# A nanobody against aspartate 1-decarboxylase

The surface that this nanobody covered on its target, aspartate 1-decarboxylase from Planctomycetota, was a patch of short strands and adjoining loops that offered both side chains and exposed backbone. Every structure and binding outcome described here was computed rather than measured.

Target sequence: MHLRLLKSKLHKATVTETVLDYHGSVTIDEDLMEAVGLLASEVVTIANLSTGQRAETYVIRGQRGSGIIGLNGAVARLAEPGDRIIVFSYAFLTPDEVASHQPRVAILDEHNAVVERWEEPSVS

Starting nanobody: QVQLQESGGGLVQAGGSLRLSCAASGNTFSIRLMGWYRQAPGKEREFVAGIAKDWINYADSVKGRFTISRDNAKNTVYLQMNSLKPEDTAVYYCAAWDIAEAEDYWGQGTQVTVSS

A model of the two together, with the target as the first chain:
Amino acid sequence: MHLRLLKSKLHKATVTETVLDYHGSVTIDEDLMEAVGLLASEVVTIANLSTGQRAETYVIRGQRGSGIIGLNGAVARLAEPGDRIIVFSYAFLTPDEVASHQPRVAILDEHNAVVERWEEPSVS
Amino acid sequence: QVQLQESGGGLVQAGGSLRLSCAASGNTFSIRLMGWYRQAPGKEREFVAGIAKDWINYADSVKGRFTISRDNAKNTVYLQMNSLKPEDTAVYYCAAWDIAEAEDYWGQGTQVTVSS
């Protein structure tokens, strides 16, 4: 049996650009990827805080320290630059792995600087 | 291939101003982000300012003093540095990020020295 648990989350990320005519992806500042453990090509869910709409895409690396969060391809229609979104991914874990699992969460300000980090225990 | 050429560095007194320029040449079609980084002796290279189509960002240490801008017709990015402090002394590097290659390009760097 495998359970689907939160692995990584960027909370309240600000969309910095949208590029409709490109391959579907999300560009994420490499420092932000490292802060929450996102990998290049990892599939993530994008949720728009203003509309509640969601889409899946994969991560590409953005320039380190820049604060870039870019929506590319069809997912670019999900948001406008300046919108606040959530970027998150899940891990598939066996029950034995759940006890040691610690999802990584970062809360961002309007410039995509990390203002809070925390790890939510999956079990008590 | 993208080539970046910085200019505008030099020696300036504290409180003074400098304007850095970075001209991009070559195959710039896929460049989505350009910016400035700096490296002081014995320190890691740090982000200073970046500019994309609809996004401008600054490091906290330079907010309100530095302004990044661009001239898309010339593929040139500028960094206006006002109210300079001795702590701003560093080699300043222009950088460009290419979405197609997921790679960074770097200029050779230009020295900025702020005397007290």

Numbering is sequential along each chain, not by an antibody scheme. Target residues are labelled as such; all others are the nanobody's.

In the starting model, CDR3 lay against target Y22, T27 and I60 to Q63, and CDR1 against target Q63 and I68. CDR2 reached target T16, S66, P81 and H111, while framework residues Y37 and F47 covered target Q63 to S66. Each design was built on the incumbent, the best design so far, and compared with it.

## 1. R32F+D54A

With R32F+D54A, computed binding went down steeply. R32 in CDR1 had grazed target E17 and V19, and D54 in CDR2 had rested on target P81. The design swapped both charged side chains for nonpolar ones and could not be placed reliably, leaving the cause unresolved. The start remained the incumbent.

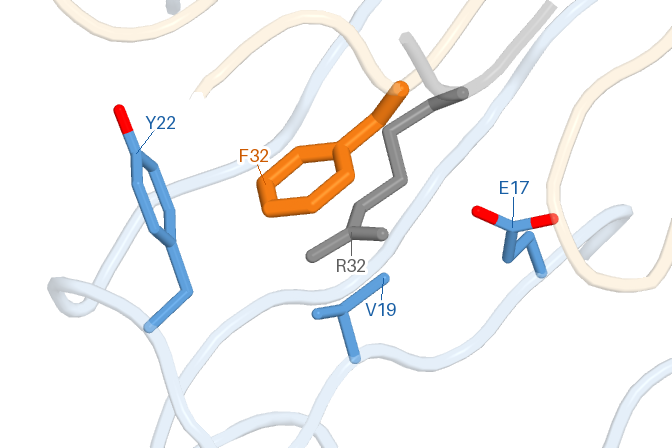
R32F beside target E17, V19 and Y22, with the old side chain gray, the new one orange and target residues blue. Each close-up shows one of several predicted models, with close polar atoms joined by dashes; the description keeps to bonds found in a majority of the models.

## 2. W55N+N57R+D104E

W55N+N57R+D104E sent computed binding far down and was discarded. In CDR2, W55 had lain against target T16 and H111 while N57 hydrogen-bonded to the backbone of target S66; D104 in CDR3 had only brushed target Q63. No dependable complex emerged. Disrupting the CDR2 contacts was a plausible cause, though no replacement could be singled out.

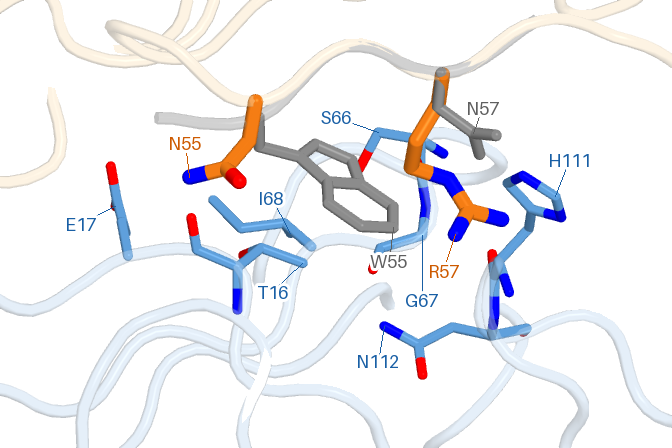
W55N+N57R laid onto the incumbent's pose, near target T16, S66 and H111.

## 3. N57T

Computed binding dropped sharply with N57T alone, so N57 stayed. The asparagine had bonded to the backbone of target S66, and without it the nanobody found no convincing position. Threonine is also polar, but being shorter and branched it probably could not make the same bond.

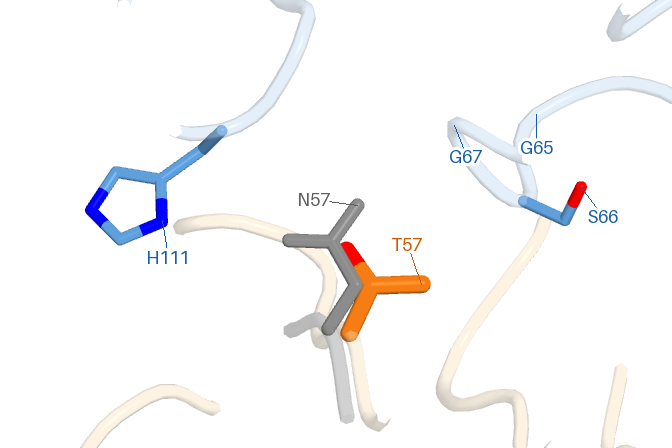
N57T beside target G65, S66, G67 and H111.

## 4. D54Y

With D54Y, computed binding went up, making this design the incumbent. Both residues at this CDR2 position contacted target P81, but an aromatic face probably suited the nonpolar proline ring better than a carboxylate did. Neighbouring W55 also gained contact with target G67, while Y37 lost its packing against target Q63.

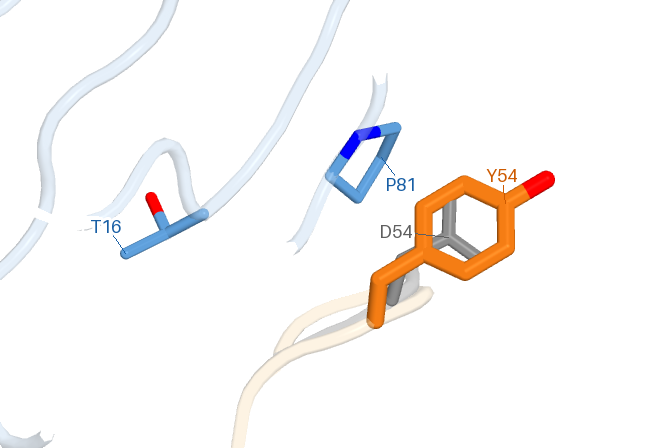
D54Y beside target T16 and P81.

## 5. R32T

R32T lowered computed binding and was not kept. In the incumbent, this CDR1 arginine lay along target E17 and V19; threonine instead hydrogen-bonded to target E17. Here the new bond apparently did not repay the lost packing.

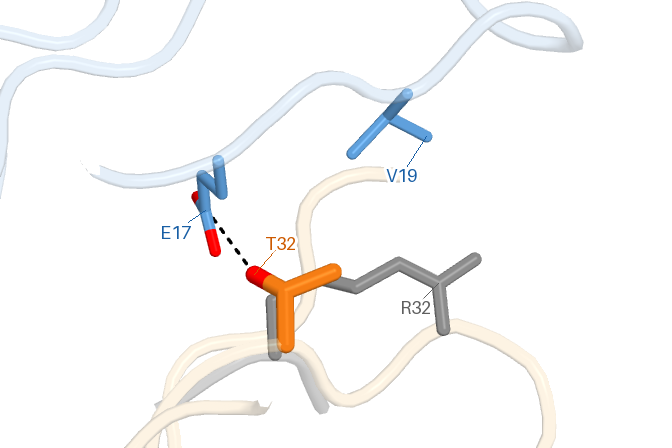
R32T next to target E17 and V19.

## 6. L33A+A96V+I99L

A large fall in computed binding followed L33A+A96V+I99L, and the incumbent stood. L33 in CDR1 had contacted target Q63 and I68. In CDR3, A96 had skimmed target Q63, and I99 had sat against target V19 and Y22, with a backbone bond to the latter. Alanine may have left a gap at 33, but without a trustworthy pose the effects could not be separated.

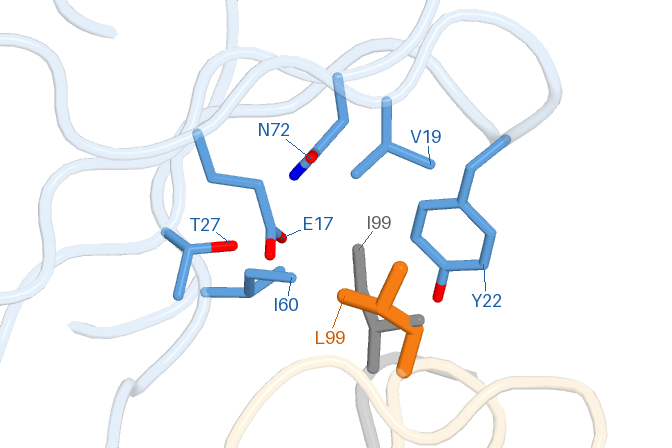
I99L overlaid on the incumbent's pose, among target V19, Y22, I60 and N72.

## 7. W55Q+A96S+I99F

Computed binding went far down with W55Q+A96S+I99F, which was set aside. W55 had spanned target T16, G67 and H111 and bonded to the backbone of target S66. Glutamine lacks that broad ring, phenylalanine added bulk where I99 had met target V19 and Y22, and serine added a hydroxyl near target Q63. The modelled complex was too uncertain to show which mattered.

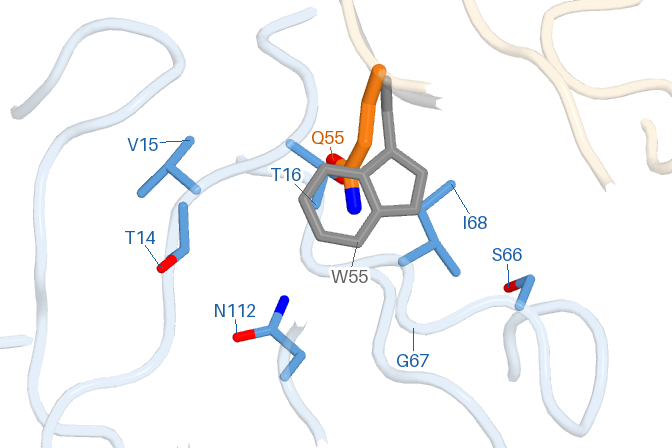
W55Q superimposed on the incumbent's pose, near target T16, S66 and G67.

## 8. A95S

A95S raised computed binding and was carried forward. At the base of CDR3, alanine had scarcely reached target Q63, whereas serine hydrogen-bonded to it, and Y37 regained its packing there. A small hydroxyl seemed to give the glutamine's amide a partner without crowding it.

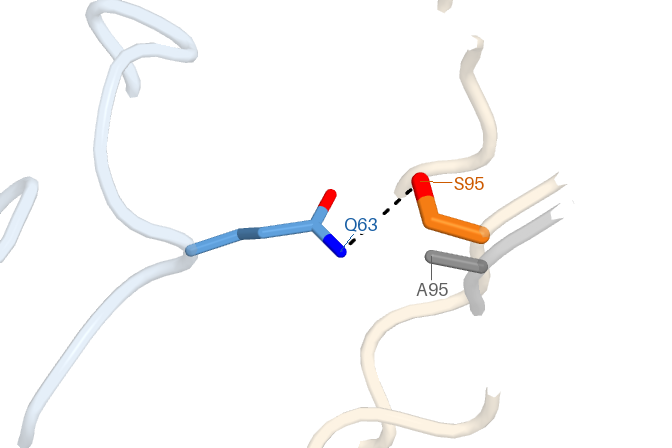
A95S beside target Q63.

## 9. W55T+N57H+W97L

Under W55T+N57H+W97L, computed binding fell heavily, leaving the incumbent in place. W97 in CDR3 had covered target T27 and I60 to Q63 and bonded to the backbone of target R61; leucine retained only packing against that arginine. The nanobody shifted: T55 met target E17, H57 met target T16 and I68, and neither bonded to target S66. Y54 also left target P81. New contacts around target G62 and Q63 evidently did not compensate.

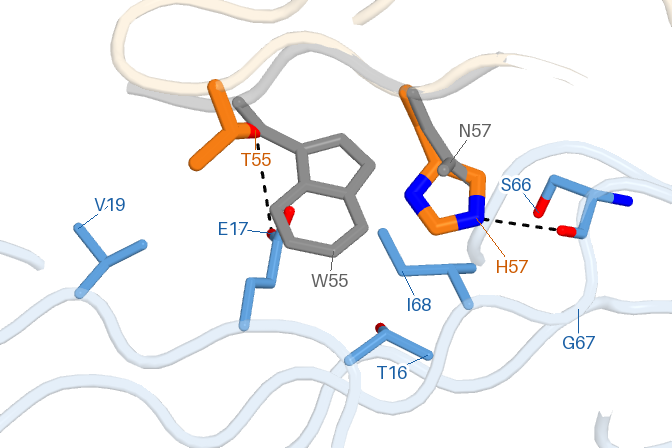
W55T+N57H near target T16, E17, S66 and I68, with the old binder laid onto the new pose.

## 10. R32T+W97Y

R32T+W97Y moved computed binding up and became the incumbent. Y97 kept tryptophan's bond to the backbone of target R61 and its packing, except against target I60. A100 gained a backbone bond to target Y22, while T32 merely grazed target E17. Since R32T alone had been unfavorable, the smaller ring was the likelier contributor, perhaps by letting CDR3 settle.

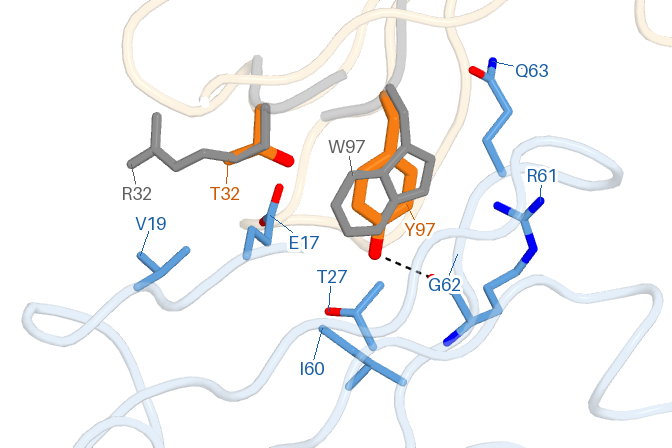
R32T+W97Y with target E17, T27 and I60 to Q63.

## 11. L33T

Computed binding went down with L33T, so leucine was retained. Threonine still touched target Q63 but no longer reached target I68, whose nonpolar side chain probably preferred the longer hydrocarbon. Y37 and D104 also lost packing against target Q63, and A100 lost its bond to target Y22.

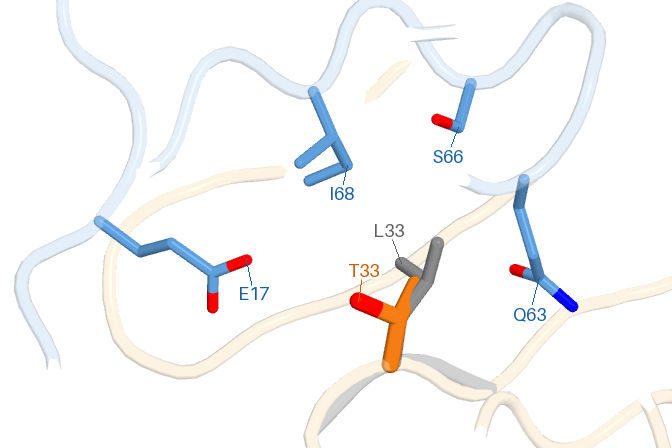
L33T near target Q63 and I68.

## 12. T32P+I99V

T32P+I99V brought computed binding down sharply and was dropped. Local contacts did not explain this: proline rested against target E17, and valine kept isoleucine's packing and backbone bond with target Y22. Farther along CDR3, however, A102 lost its backbone bond and D104 its salt bridge to target R61, suggesting an indirect disturbance of the loop.

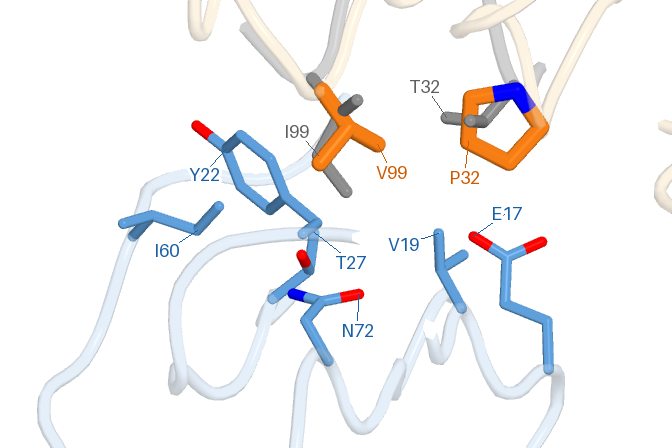
T32P+I99V with target E17, V19 and Y22.

## 13. F29S+I99L+E103Y

Computed binding rose with F29S+I99L+E103Y, and all three entered the incumbent. L99 preserved the interactions with target Y22 and added packing against target V19 and N72, although L33 lost contact with target Q63. Before and after, position 29 in CDR1 made no lasting contact and position 103 in CDR3 only skirted target R61. Leucine's fit was the most visible explanation, but it was not tested alone.

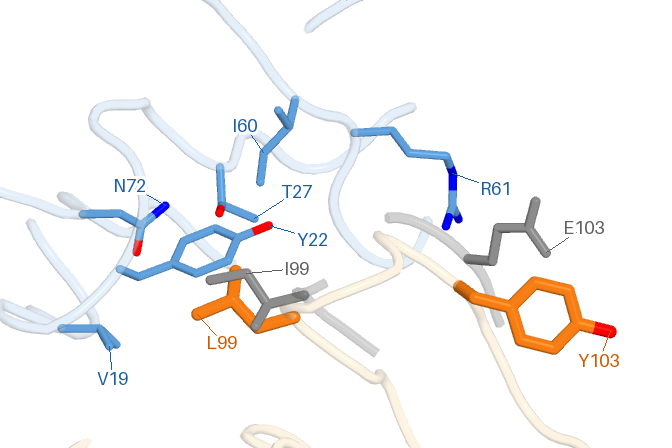
I99L+E103Y with target V19, Y22, R61 and N72.

## 14. T32D+W55I+D104Y

For T32D+W55I+D104Y, computed binding went far down, and the incumbent held. No reliable pose was found. The design removed the W55 ring from target T16, G67 and H111, gave up the D104 charge that paired with target R61, and put an acid where T32 had brushed target E17. Any of these could have contributed.

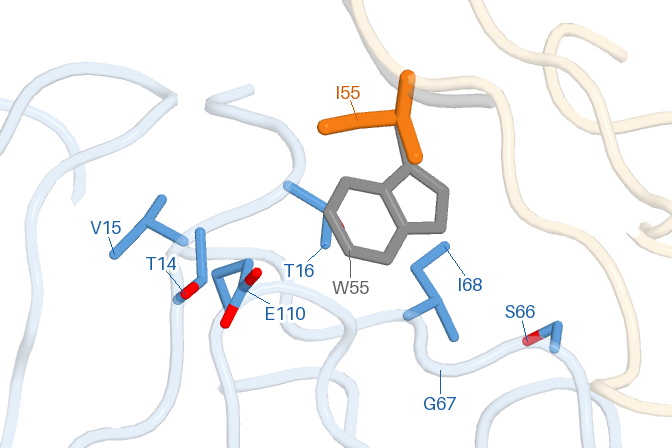
W55I laid onto the incumbent's pose, near target T16, S66 and G67.

## 15. Y97W

The reversion Y97W drove computed binding steeply down, so tyrosine stayed. Tryptophan covered the same target residues, T27 and R61 to Q63, but lacked the bond to the backbone of target R61; meanwhile T32 gained one to target E17. Because W97 had made that backbone bond in earlier designs, the larger ring probably fitted less well in the altered surroundings.

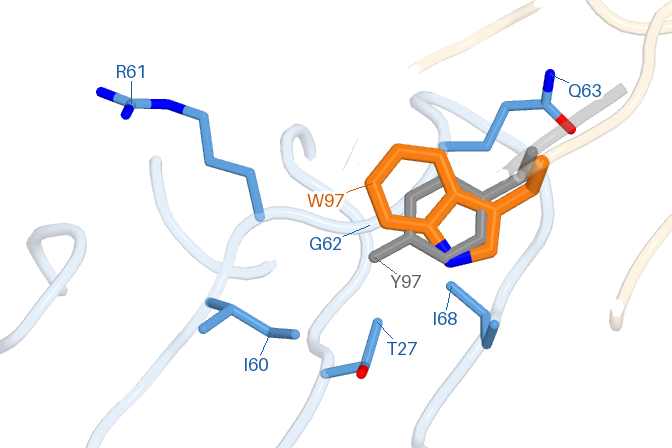
Y97W against target T27 and I60 to Q63.

## 16. L33I+S95A

L33I+S95A took computed binding down and was not adopted. Alanine forfeited serine's hydrogen bond to target Q63, and D104 lost its packing there. Isoleucine kept target I68 and added target Q63, while residues 52 to 54 gained contacts with target E17. Given design 8, the missing hydroxyl was the likelier cause.

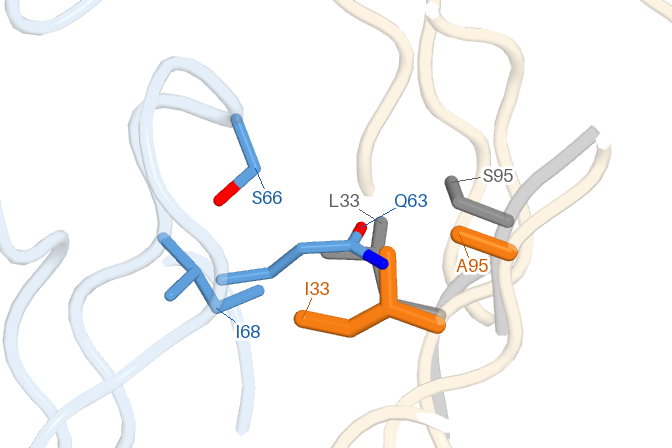
L33I+S95A beside target Q63, S66 and I68.

## 17. Y54I+S95H+A102D

Computed binding plunged with Y54I+S95H+A102D, leaving the incumbent unchanged. Y54 had rested on target P81, S95 had bonded to target Q63, and the A102 backbone had bonded to target R61. The design had no credible placement, so crowding by histidine and loss of the tyrosine ring remained conjectures.

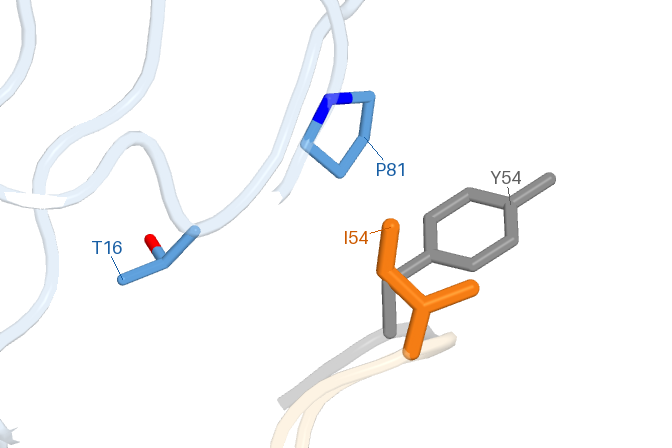
Y54I overlaid on the incumbent's pose, beside target T16 and P81.

## The resulting nanobody

The best overall was design 13, carrying F29S+R32T+D54Y+A95S+W97Y+I99L+E103Y. Its computed binding was far above the start's, and its interface was predicted with confidence.

Final sequence: QVQLQESGGGLVQAGGSLRLSCAASGNTSSITLMGWYRQAPGKEREFVAGIAKYWINYADSVKGRFTISRDNAKNTVYLQMNSLKPEDTAVYYCSAYDLAEAYDYWGQGTQVTVSS

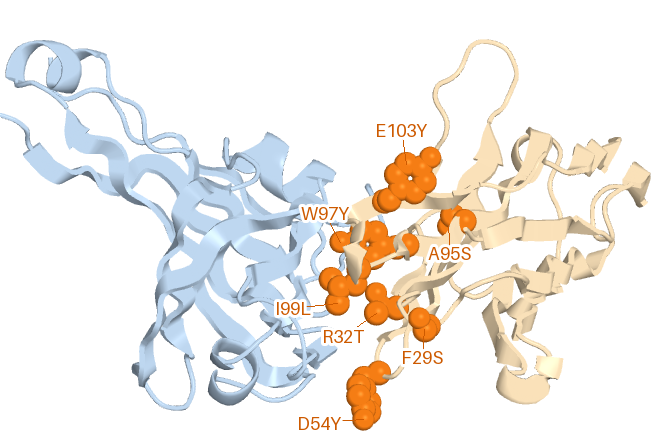
The whole final complex, with the target pale blue, the nanobody pale orange and side chains that differ from the start as orange spheres.

## What the predictions favored

In CDR3, the predictions favored a small hydrogen-bonding serine at 95 for target Q63 and, in the final context, tyrosine over tryptophan at 97 along target R61 to Q63. Aliphatic L99 covered target V19, Y22 and N72. The A100 backbone bonded to target Y22, while the A102 backbone and acidic D104 held target R61.

In CDR2, they favored an aromatic ring at 54 against target P81 and asparagine at 57 for the backbone of target S66. Every design lacking W55 fared far worse, although it was never replaced alone. Nonpolar L33 against target I68, with framework Y37 and F47 over target Q63 to S66, completed the interface.

The clearest things to avoid were threonine at 33 or 57 and a return to tryptophan at 97. More tentatively, the predictions disfavored replacements that loosened CDR3 from target R61, even when contacts at the replaced positions survived.